The target is a LytTR family DNA-binding domain-containing protein from Enterococcus cecorum, or a domain of it: GLKEKEKVRIDLKDIQRIYSANKQVFCMVNGQEYQLLERLYQLQEKLPNSFVQISRTEMIQIQAVNKLAITRSGIIEIIFKDRQKTSASRRYLKKVKEVLEHA

The starting binder is a nanobody: EVQLVESGGGLVQPGGSLRLSCAASGYTFSDYVFGWYRQAPGKGREFVAAIDDDGDPSYADSVKGRFTISRDNSKNTVYLQMNSLRAEDTAVYYCAAVKDSYRPWDYWGQGTQVTVSS

This is the structural model for those sequences.
């Protein structure tokens, strides 16, 4: 699992999202946000193939995804099983679609 | 700014039913997405059910077919109807709310205890 600032051990299978904001790295686990000690590029190297990068600043857990939707503006919206959302940037769309098709 | 108060928990026998309520106070209830999470002793919090601002529900696999989430915008209340209760459903149930689904849940209630025991 990943190490969290408040000494909480996090099981990788429970992670929905990992993202950077304000020079800090966070993850979403069962509706709660935790700050991680690792940098995003370090996580990109060590996380299993169940995670896919969706933008420069965000990775998601493939198994947490419920569906994809395309907005009227052409943005790919990722909808998780708990109805929370994120979006993939255009640069990552081909890989994201490919990975989620085979998941 | 938004307060969530859960109610309706209690002690019930296996196979029984309970209806949980989450009363929301504050501005613009109809714009919010609501969720129910639960936490059993010694375990992490887990997703149970969610309902978006259009009224579309979703459920954890462990509760599908037994639990129903609904909302009544005129009463500013979200419900969780729990049928065919099992011992593993024993937990504190928390209501959560967010206006922007791209953000973490903004508001959480204090929880209501559900105990399923013979």
């Amino acid at each position: 699992g990943l190490k969290e600032k408040e000494k909480v051990r996090i099981d990788l299978k429970d992670i929905q999202r990992i993202y950077s904001a304000n020079k800090q790295v966070f993850c979403m686990v069962n509706g709660q946000e935790y700050q991680l000690l690792e940098r995003l590029y370090q996580l990109q190297e060590k996380l299993p193939n169940s995670f896919v990068q969706i933008s420069r600043t965000e990775m998601i857990q493939i198994q947490a995804v419920n569906k994809l939707a395309i907005t009227r503006s052409g943005i790919i919206e990722i909808i998780f099983k708990d109805r929370q959302k994120t979006s993939a940037s255009r640069r990552y769309l081909k890989k994201v679609k490919e990975v989620l098709e085979h998941a | 700014e938004v307060q969530l108060v859960e109610s309706g928990g209690g002690l019930v026998q296996p196979g029984g039913s309970l209806r949980l309520s989450c009363a929301a106070s504050g501005y613009t209830f109809s714009d919010y997405v609501f969720g129910w999470y639960r936490q059993a002793p010694g375990k992490g919090r887990e997703f149970v059910a969610a309902i978006d601002d259009d009224g579309d529900p979703s459920y954890a696999d462990s509760v599908k077919g037994r639990f129903t989430i609904s909302r009544d915008n005129s009463k500013n209340t979200v419900y969780l109807q729990m049928n065919s209760l099992r011992a593993e459903d024993t937990a504190v149930y928390y209501c959560a709310a967010v206006k922007d689904s791209y953000r973490p849940w903004d508001y959480w209630g204090q929880g209501t205890q559900v105990t399923v025991s013979s």

The site consists of strand residues R17, M28, Q32, E33, E77 and R83 through S87, together with loop residues N30, G31, K81 and D82. The nanobody's CDR2 lies against target K81 through R83, and its CDR3 runs alongside target Q84 through T86. Framework residues Y37, R45, F47 and W108 cover target N30 through Q32, K81 and D82. Numbering is sequential along each chain and follows no antibody scheme.

All structures and binding effects described here are computed, not measured. Each variant is compared with the working design, the best found up to that point, which is initially the starting nanobody.

The first variant combines V33I, D56A and S101E, and is predicted to diminish binding sharply. Binder V33 and D56 only graze target R83, whereas binder S101 lies against target K85 and shares a backbone hydrogen bond with it. A glutamate might seem a good partner for that lysine, but the variant has no reliable pose in which to examine the pairing. The starting design is retained.

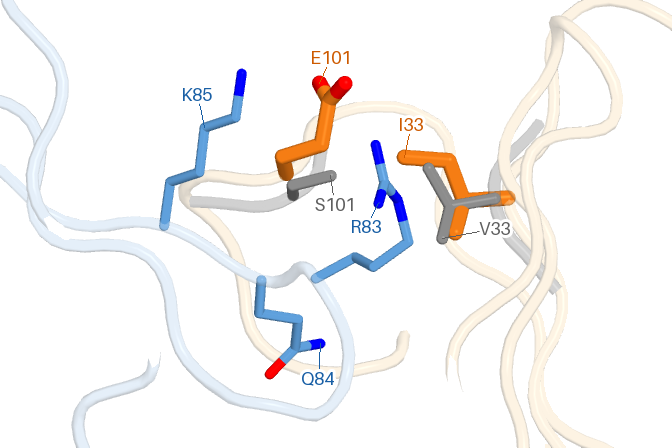
Binder substitutions S101E and V33I near target R83, Q84 and K85, with old side chains in gray, new ones in orange and target residues in blue. Only one of the repeated predictions is pictured each time, with dashes for its possible hydrogen bonds; the text counts only contacts that most of the models share.

P104H with W105L is strongly disfavored by the calculation. In CDR3, P104 rests on target M28 and E33, and W105 covers target G31 and Q84. Histidine removes proline's restraint on the backbone, and leucine offers less flat surface than tryptophan. Either change could explain why no convincing complex emerges.

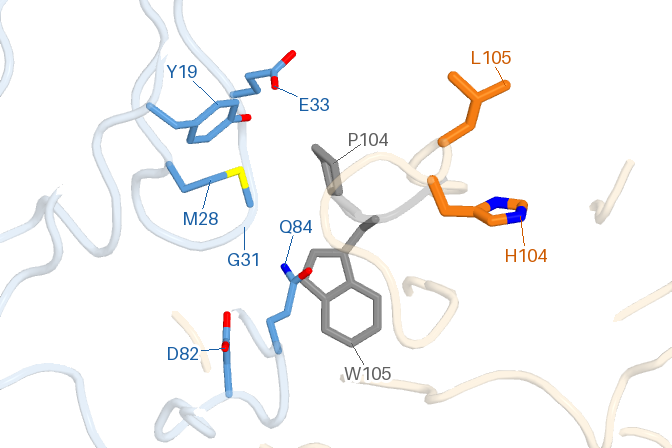
P104H and W105L, overlaid on the working design's pose, near target M28, G31, E33 and Q84.

A large drop in binding is predicted for A50R, D56F and R103L together. Binder D56 and R103 make only glancing contacts, but A50 fits against target D82 and R83. An arginine there would add bulk and positive charge beside the target's own arginine. Crowding is plausible, although the pose is too uncertain to show it.

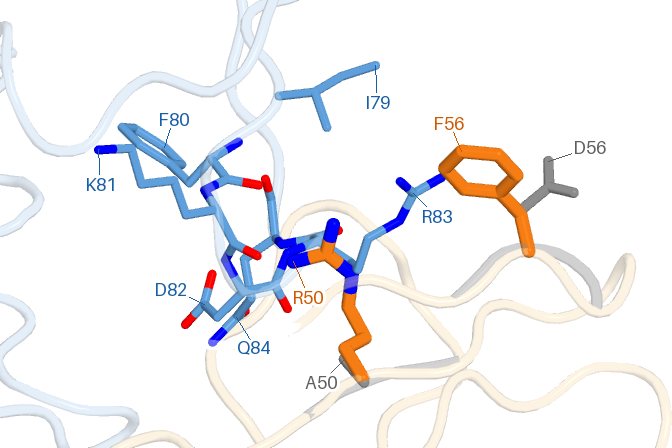
A50R and D56F, overlaid on the working design's pose, near target K81, D82 and R83.

The combination of S58Y, S101Q and Y102S is heavily disfavored. Binder S58 hydrogen-bonds to the backbone of target K81, while Y102 hydrogen-bonds to target E77 and lies across K85 and T86. Tyrosine at 58 may be too large for the short bond that serine makes, and serine at 102 probably cannot reach E77. With position 101 also changed and no dependable pose, the causes cannot be separated.

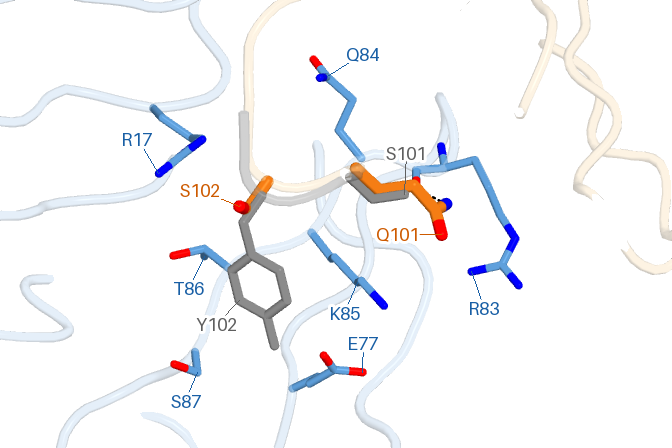
Y102S and S101Q near target R17, E77 and R83 through S87.

P57Q and P104D together are predicted to diminish binding greatly, leaving the nanobody's placement unresolved. Binder P57 hardly meets target R83, though it may help shape CDR2. Aspartate at 104 would replace the ring resting on target M28 and bring a negative charge toward target E33.

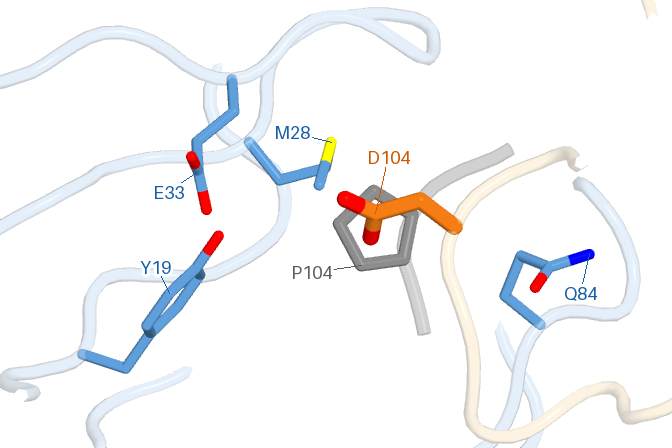
P104D near target Y19, M28, E33 and Q84.

The pair S101N and R103K is predicted to boost binding. Binder N101 keeps the packing and backbone bond with target K85, and its longer polar side chain adds a hydrogen bond to the backbone of target R83. K103, like the arginine before it, only brushes target Q84. Elsewhere, the backbone of binder F47 gains a bond to target N30, while P104 loses contact with target E33. The asparagine's bond is an attractive explanation, but neither substitution is tested alone. Both enter the working design.

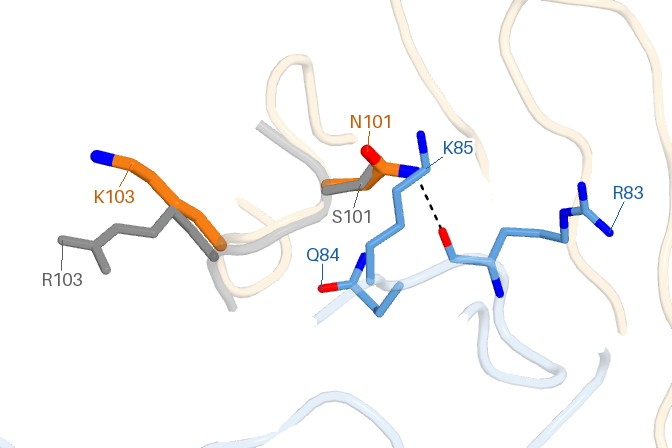
S101N and R103K near target R83, Q84 and K85.

The calculation strongly disfavors P57E with Y102I, and finds no reliable binding mode. Isoleucine at 102 keeps some hydrophobic bulk but cannot hydrogen-bond to target E77 as tyrosine does. The loss of proline from CDR2 may also contribute.

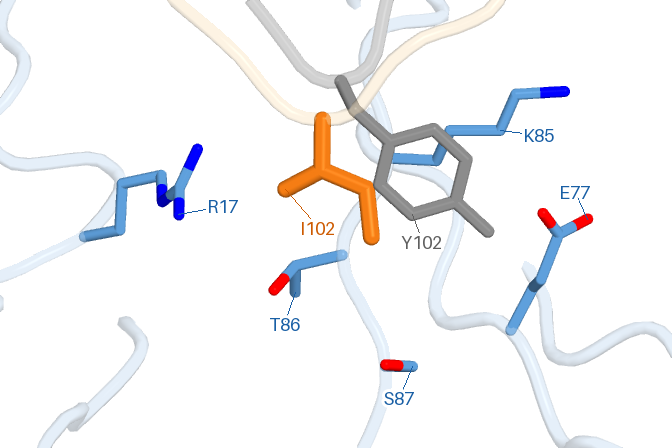
Y102I near target R17, E77, K85, T86 and S87.

Introducing I51S, S58G and P104E is predicted to diminish binding severely. Binder I51 is marginal to the interface, but S58 now hydrogen-bonds to target R83 as well as the K81 backbone, and glycine removes its hydroxyl. Glutamate at 104 would put a charge where proline meets the nonpolar side chain of target M28. Without a credible pose, these remain possible causes only.

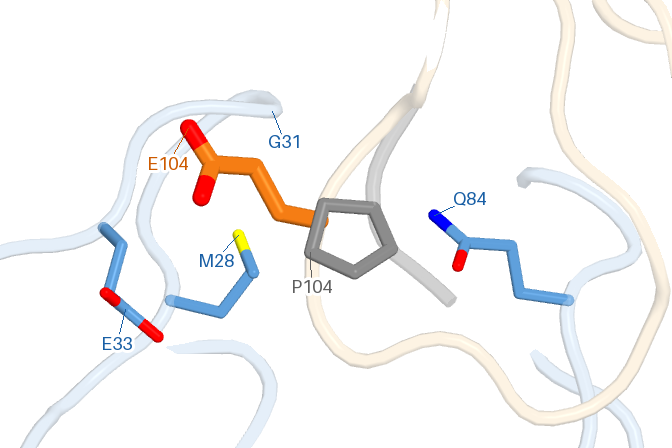
P104E near target M28, G31, E33 and Q84.

Y102K paired with K103Y is disfavored by a wide margin. Lysine at 102 could in principle replace tyrosine's hydrogen bond to target E77 with a salt bridge, but no trustworthy complex is obtained. It may suit this spot poorly, or the ring introduced at 103, formerly just touching target Q84, may disturb the loop. The earlier contacts do not settle the question.

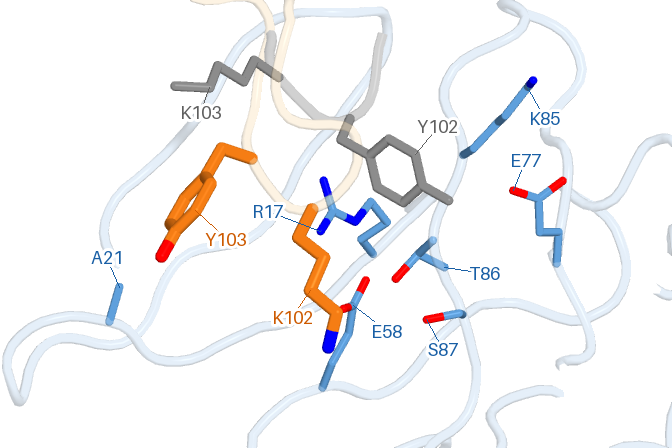
K103Y and Y102K near target R17, E77, K85, T86 and S87.

Predicted binding falls steeply with D56S, S58T and N101I. Isoleucine lacks the amide with which binder N101 reaches the backbone of target R83. Threonine keeps a hydroxyl at 58 but adds a methyl group close to target K81 and R83. Both new residues branch next to the backbone and may fit awkwardly, though no firm pose is available to confirm this.

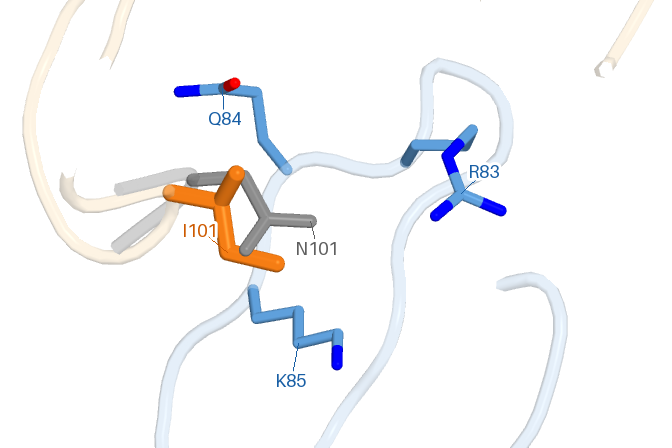
N101I near target R83, Q84 and K85.

A variant carrying D52E, S58K and W105S is strongly disfavored and cannot be placed with confidence. Binder D52 forms a salt bridge with target R83. Glutamate preserves the charge but changes its reach, and lysine at 58 would bring a like charge toward the same arginine. Serine at 105 also gives up the ring that covers target G31 and Q84.

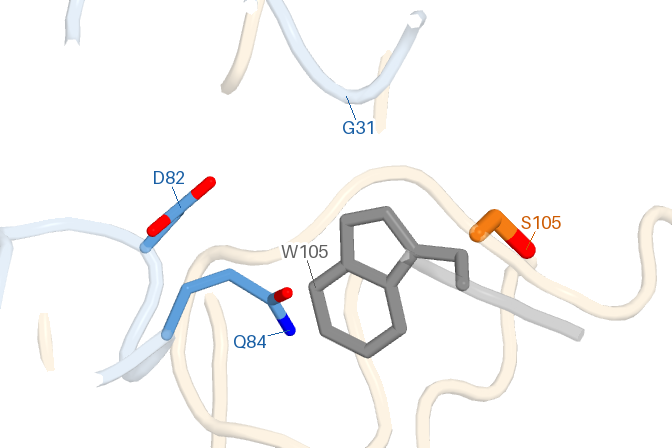
W105S, overlaid on the working design's pose, near target G31, D82 and Q84.

A50D and Y102N are jointly predicted to diminish binding substantially. Aspartate at 50 would lie near target R83, but also against the negatively charged D82. Asparagine at 102 can donate a hydrogen bond, yet is probably too short to span target K85 and T86 and reach E77. The resulting pose is too doubtful to test either idea.

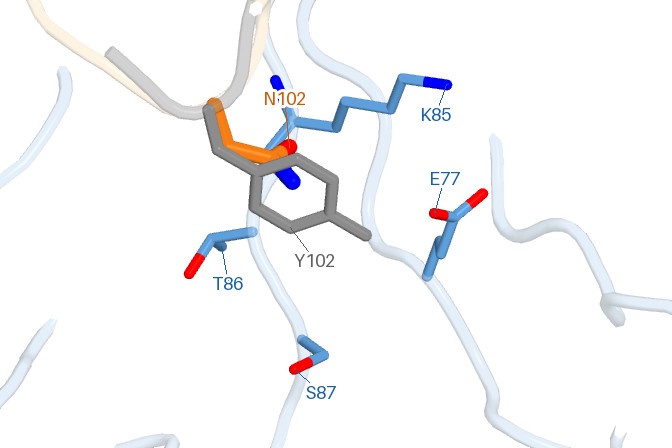
Y102N near target E77, K85, T86 and S87.

The set D52W, N101T and Y102L is also heavily disfavored, with no well-defined complex. It removes the charge that pairs with target R83, the amide that bonds to that residue's backbone, and the hydroxyl that bonds to target E77. The added hydrophobic surface appears to be a poor exchange for these polar groups.

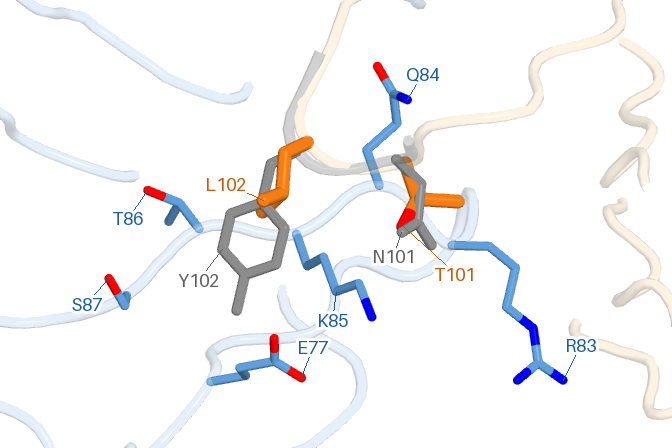
Y102L and N101T near target E77 and R83 through S87.

Y102R with W105Y leaves predicted binding essentially unchanged. Binder R102 forms a salt bridge with target E77, a hydrogen bond to S87 and, through its backbone, a bond to R17. However, it loses the packing on target T86 and brings its charge close to K85. Binder Y105 stays on target G31 and gains a backbone-to-backbone bond with it, but no longer lies against Q84. Gains and losses may roughly cancel, and neither substitution is carried forward from this variant.

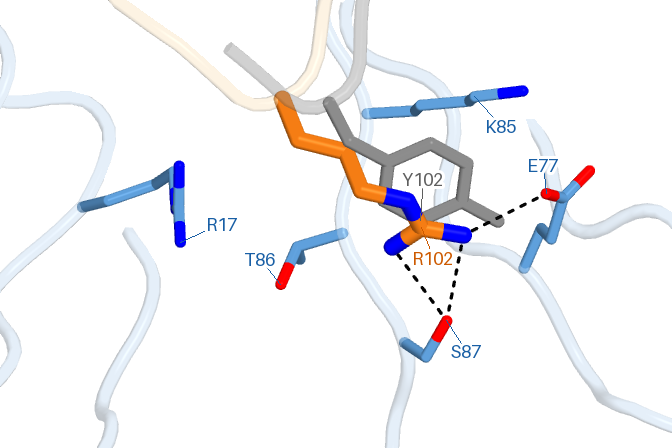
Y102R near target R17, E77, K85, T86 and S87.

V33Q with W105Y is favored by the calculation. Where valine only skims target R83, binder Q33 lies along it and hydrogen-bonds to target Q84. Y105 again bonds to the backbone of target G31, this time keeping contact with Q84. The backbones of binder D56 and Y102 gain bonds to target R83 and R17, respectively, while framework Y37 loses its contacts with target G31 and D82. Glutamine's length and polar tip seem well suited to this surface, though its effect is not isolated. Both substitutions join the working design.

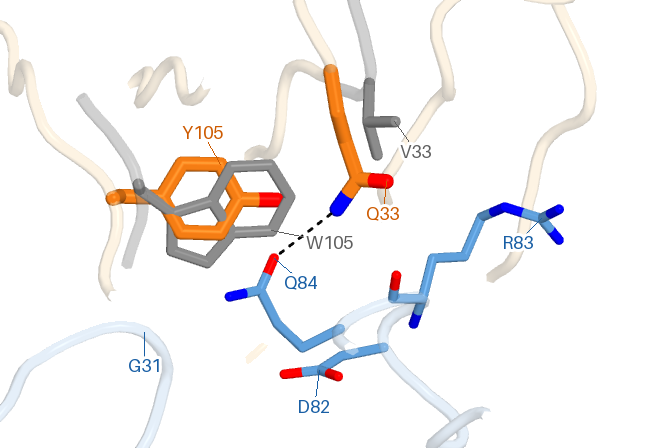
W105Y and V33Q near target G31, D82, R83 and Q84.

The double substitution Y102L and Y105L is predicted to diminish binding drastically. Leucine at 102 has no group to offer target E77, and at 105 it lacks a flat face to lay on target G31 and Q84. No reliable pose results, as with the earlier variants carrying leucine at either position.

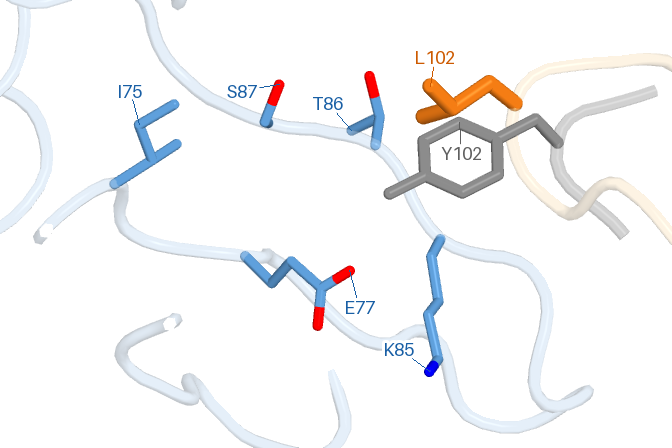
Y102L near target I75, E77, K85, T86 and S87.

Together, N101P, Y102R and D106E are predicted to boost binding. Binder P101 keeps the packing and backbone bond with target K85, necessarily through its carbonyl since proline has no amide hydrogen, and its backbone also bonds to target Q84. Asparagine's bond to the target R83 backbone is lost, but binder Q33 now makes one. R102 replaces tyrosine's hydrogen bond to target E77 with a salt bridge, this time without a close approach to K85's charge. Position 106 has no steady target contact before or after. Proline may hold CDR3 in a shape that suits the arginine, but the gain belongs to the three substitutions together, and all are kept.

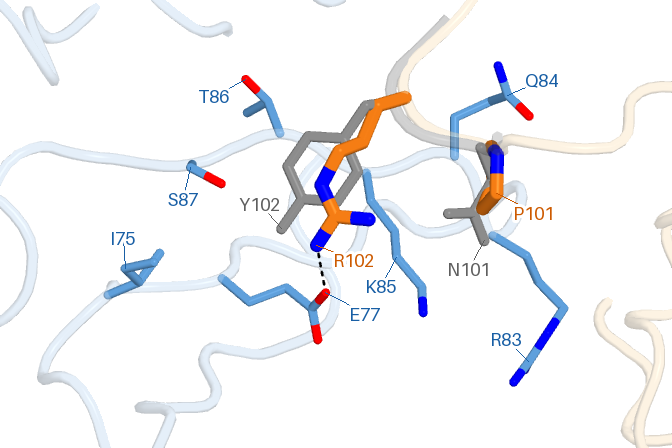
Y102R and N101P near target E77 and R83 through S87.

This variant is the best design overall. It differs from the start by V33Q, S101P, Y102R, R103K, W105Y and D106E, has a confidently modelled interface, and is predicted to bind far better.

Its sequence is: EVQLVESGGGLVQPGGSLRLSCAASGYTFSDYQFGWYRQAPGKGREFVAAIDDDGDPSYADSVKGRFTISRDNSKNTVYLQMNSLRAEDTAVYYCAAVKDPRKPYEYWGQGTQVTVSS

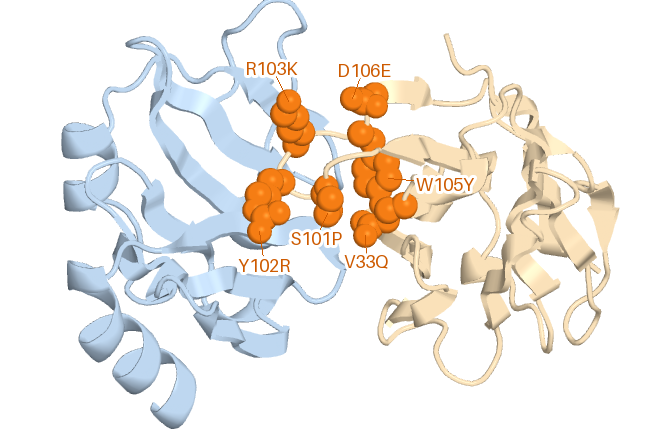
The final complex, with the target in pale blue, the binder in pale orange and side chains that differ from the start as orange spheres.

The predictions favor a binder that surrounds target R83 and follows the neighboring strand with backbone hydrogen bonds. Around R83, the preferred arrangement is a glutamine at binder position 33 that also reaches Q84, an aspartate at 52 for the salt bridge, a small alanine at 50 and a serine at 58 to meet the K81 backbone. Framework Y37, R45, F47 and W108 complete the interface at target N30, Q32 and D82.

In CDR3, the calculations favor proline or asparagine at 101 against target K85, and a long hydrogen-bond donor, arginine or tyrosine, at 102 to reach target E77. Proline at 104 rests on target M28, and an aromatic ring at 105 covers target G31 and Q84.

The choices to avoid are bulk or charge at 50 and 58, branching next to the backbone at 101, short or aliphatic side chains at 102, replacement of P104, and loss of the ring at 105. An opposite charge nearby is no guarantee either, since the variants with E101 and K102 are both strongly disfavored. Every variant changes several residues at once, so these preferences are patterns inferred from predicted combinations.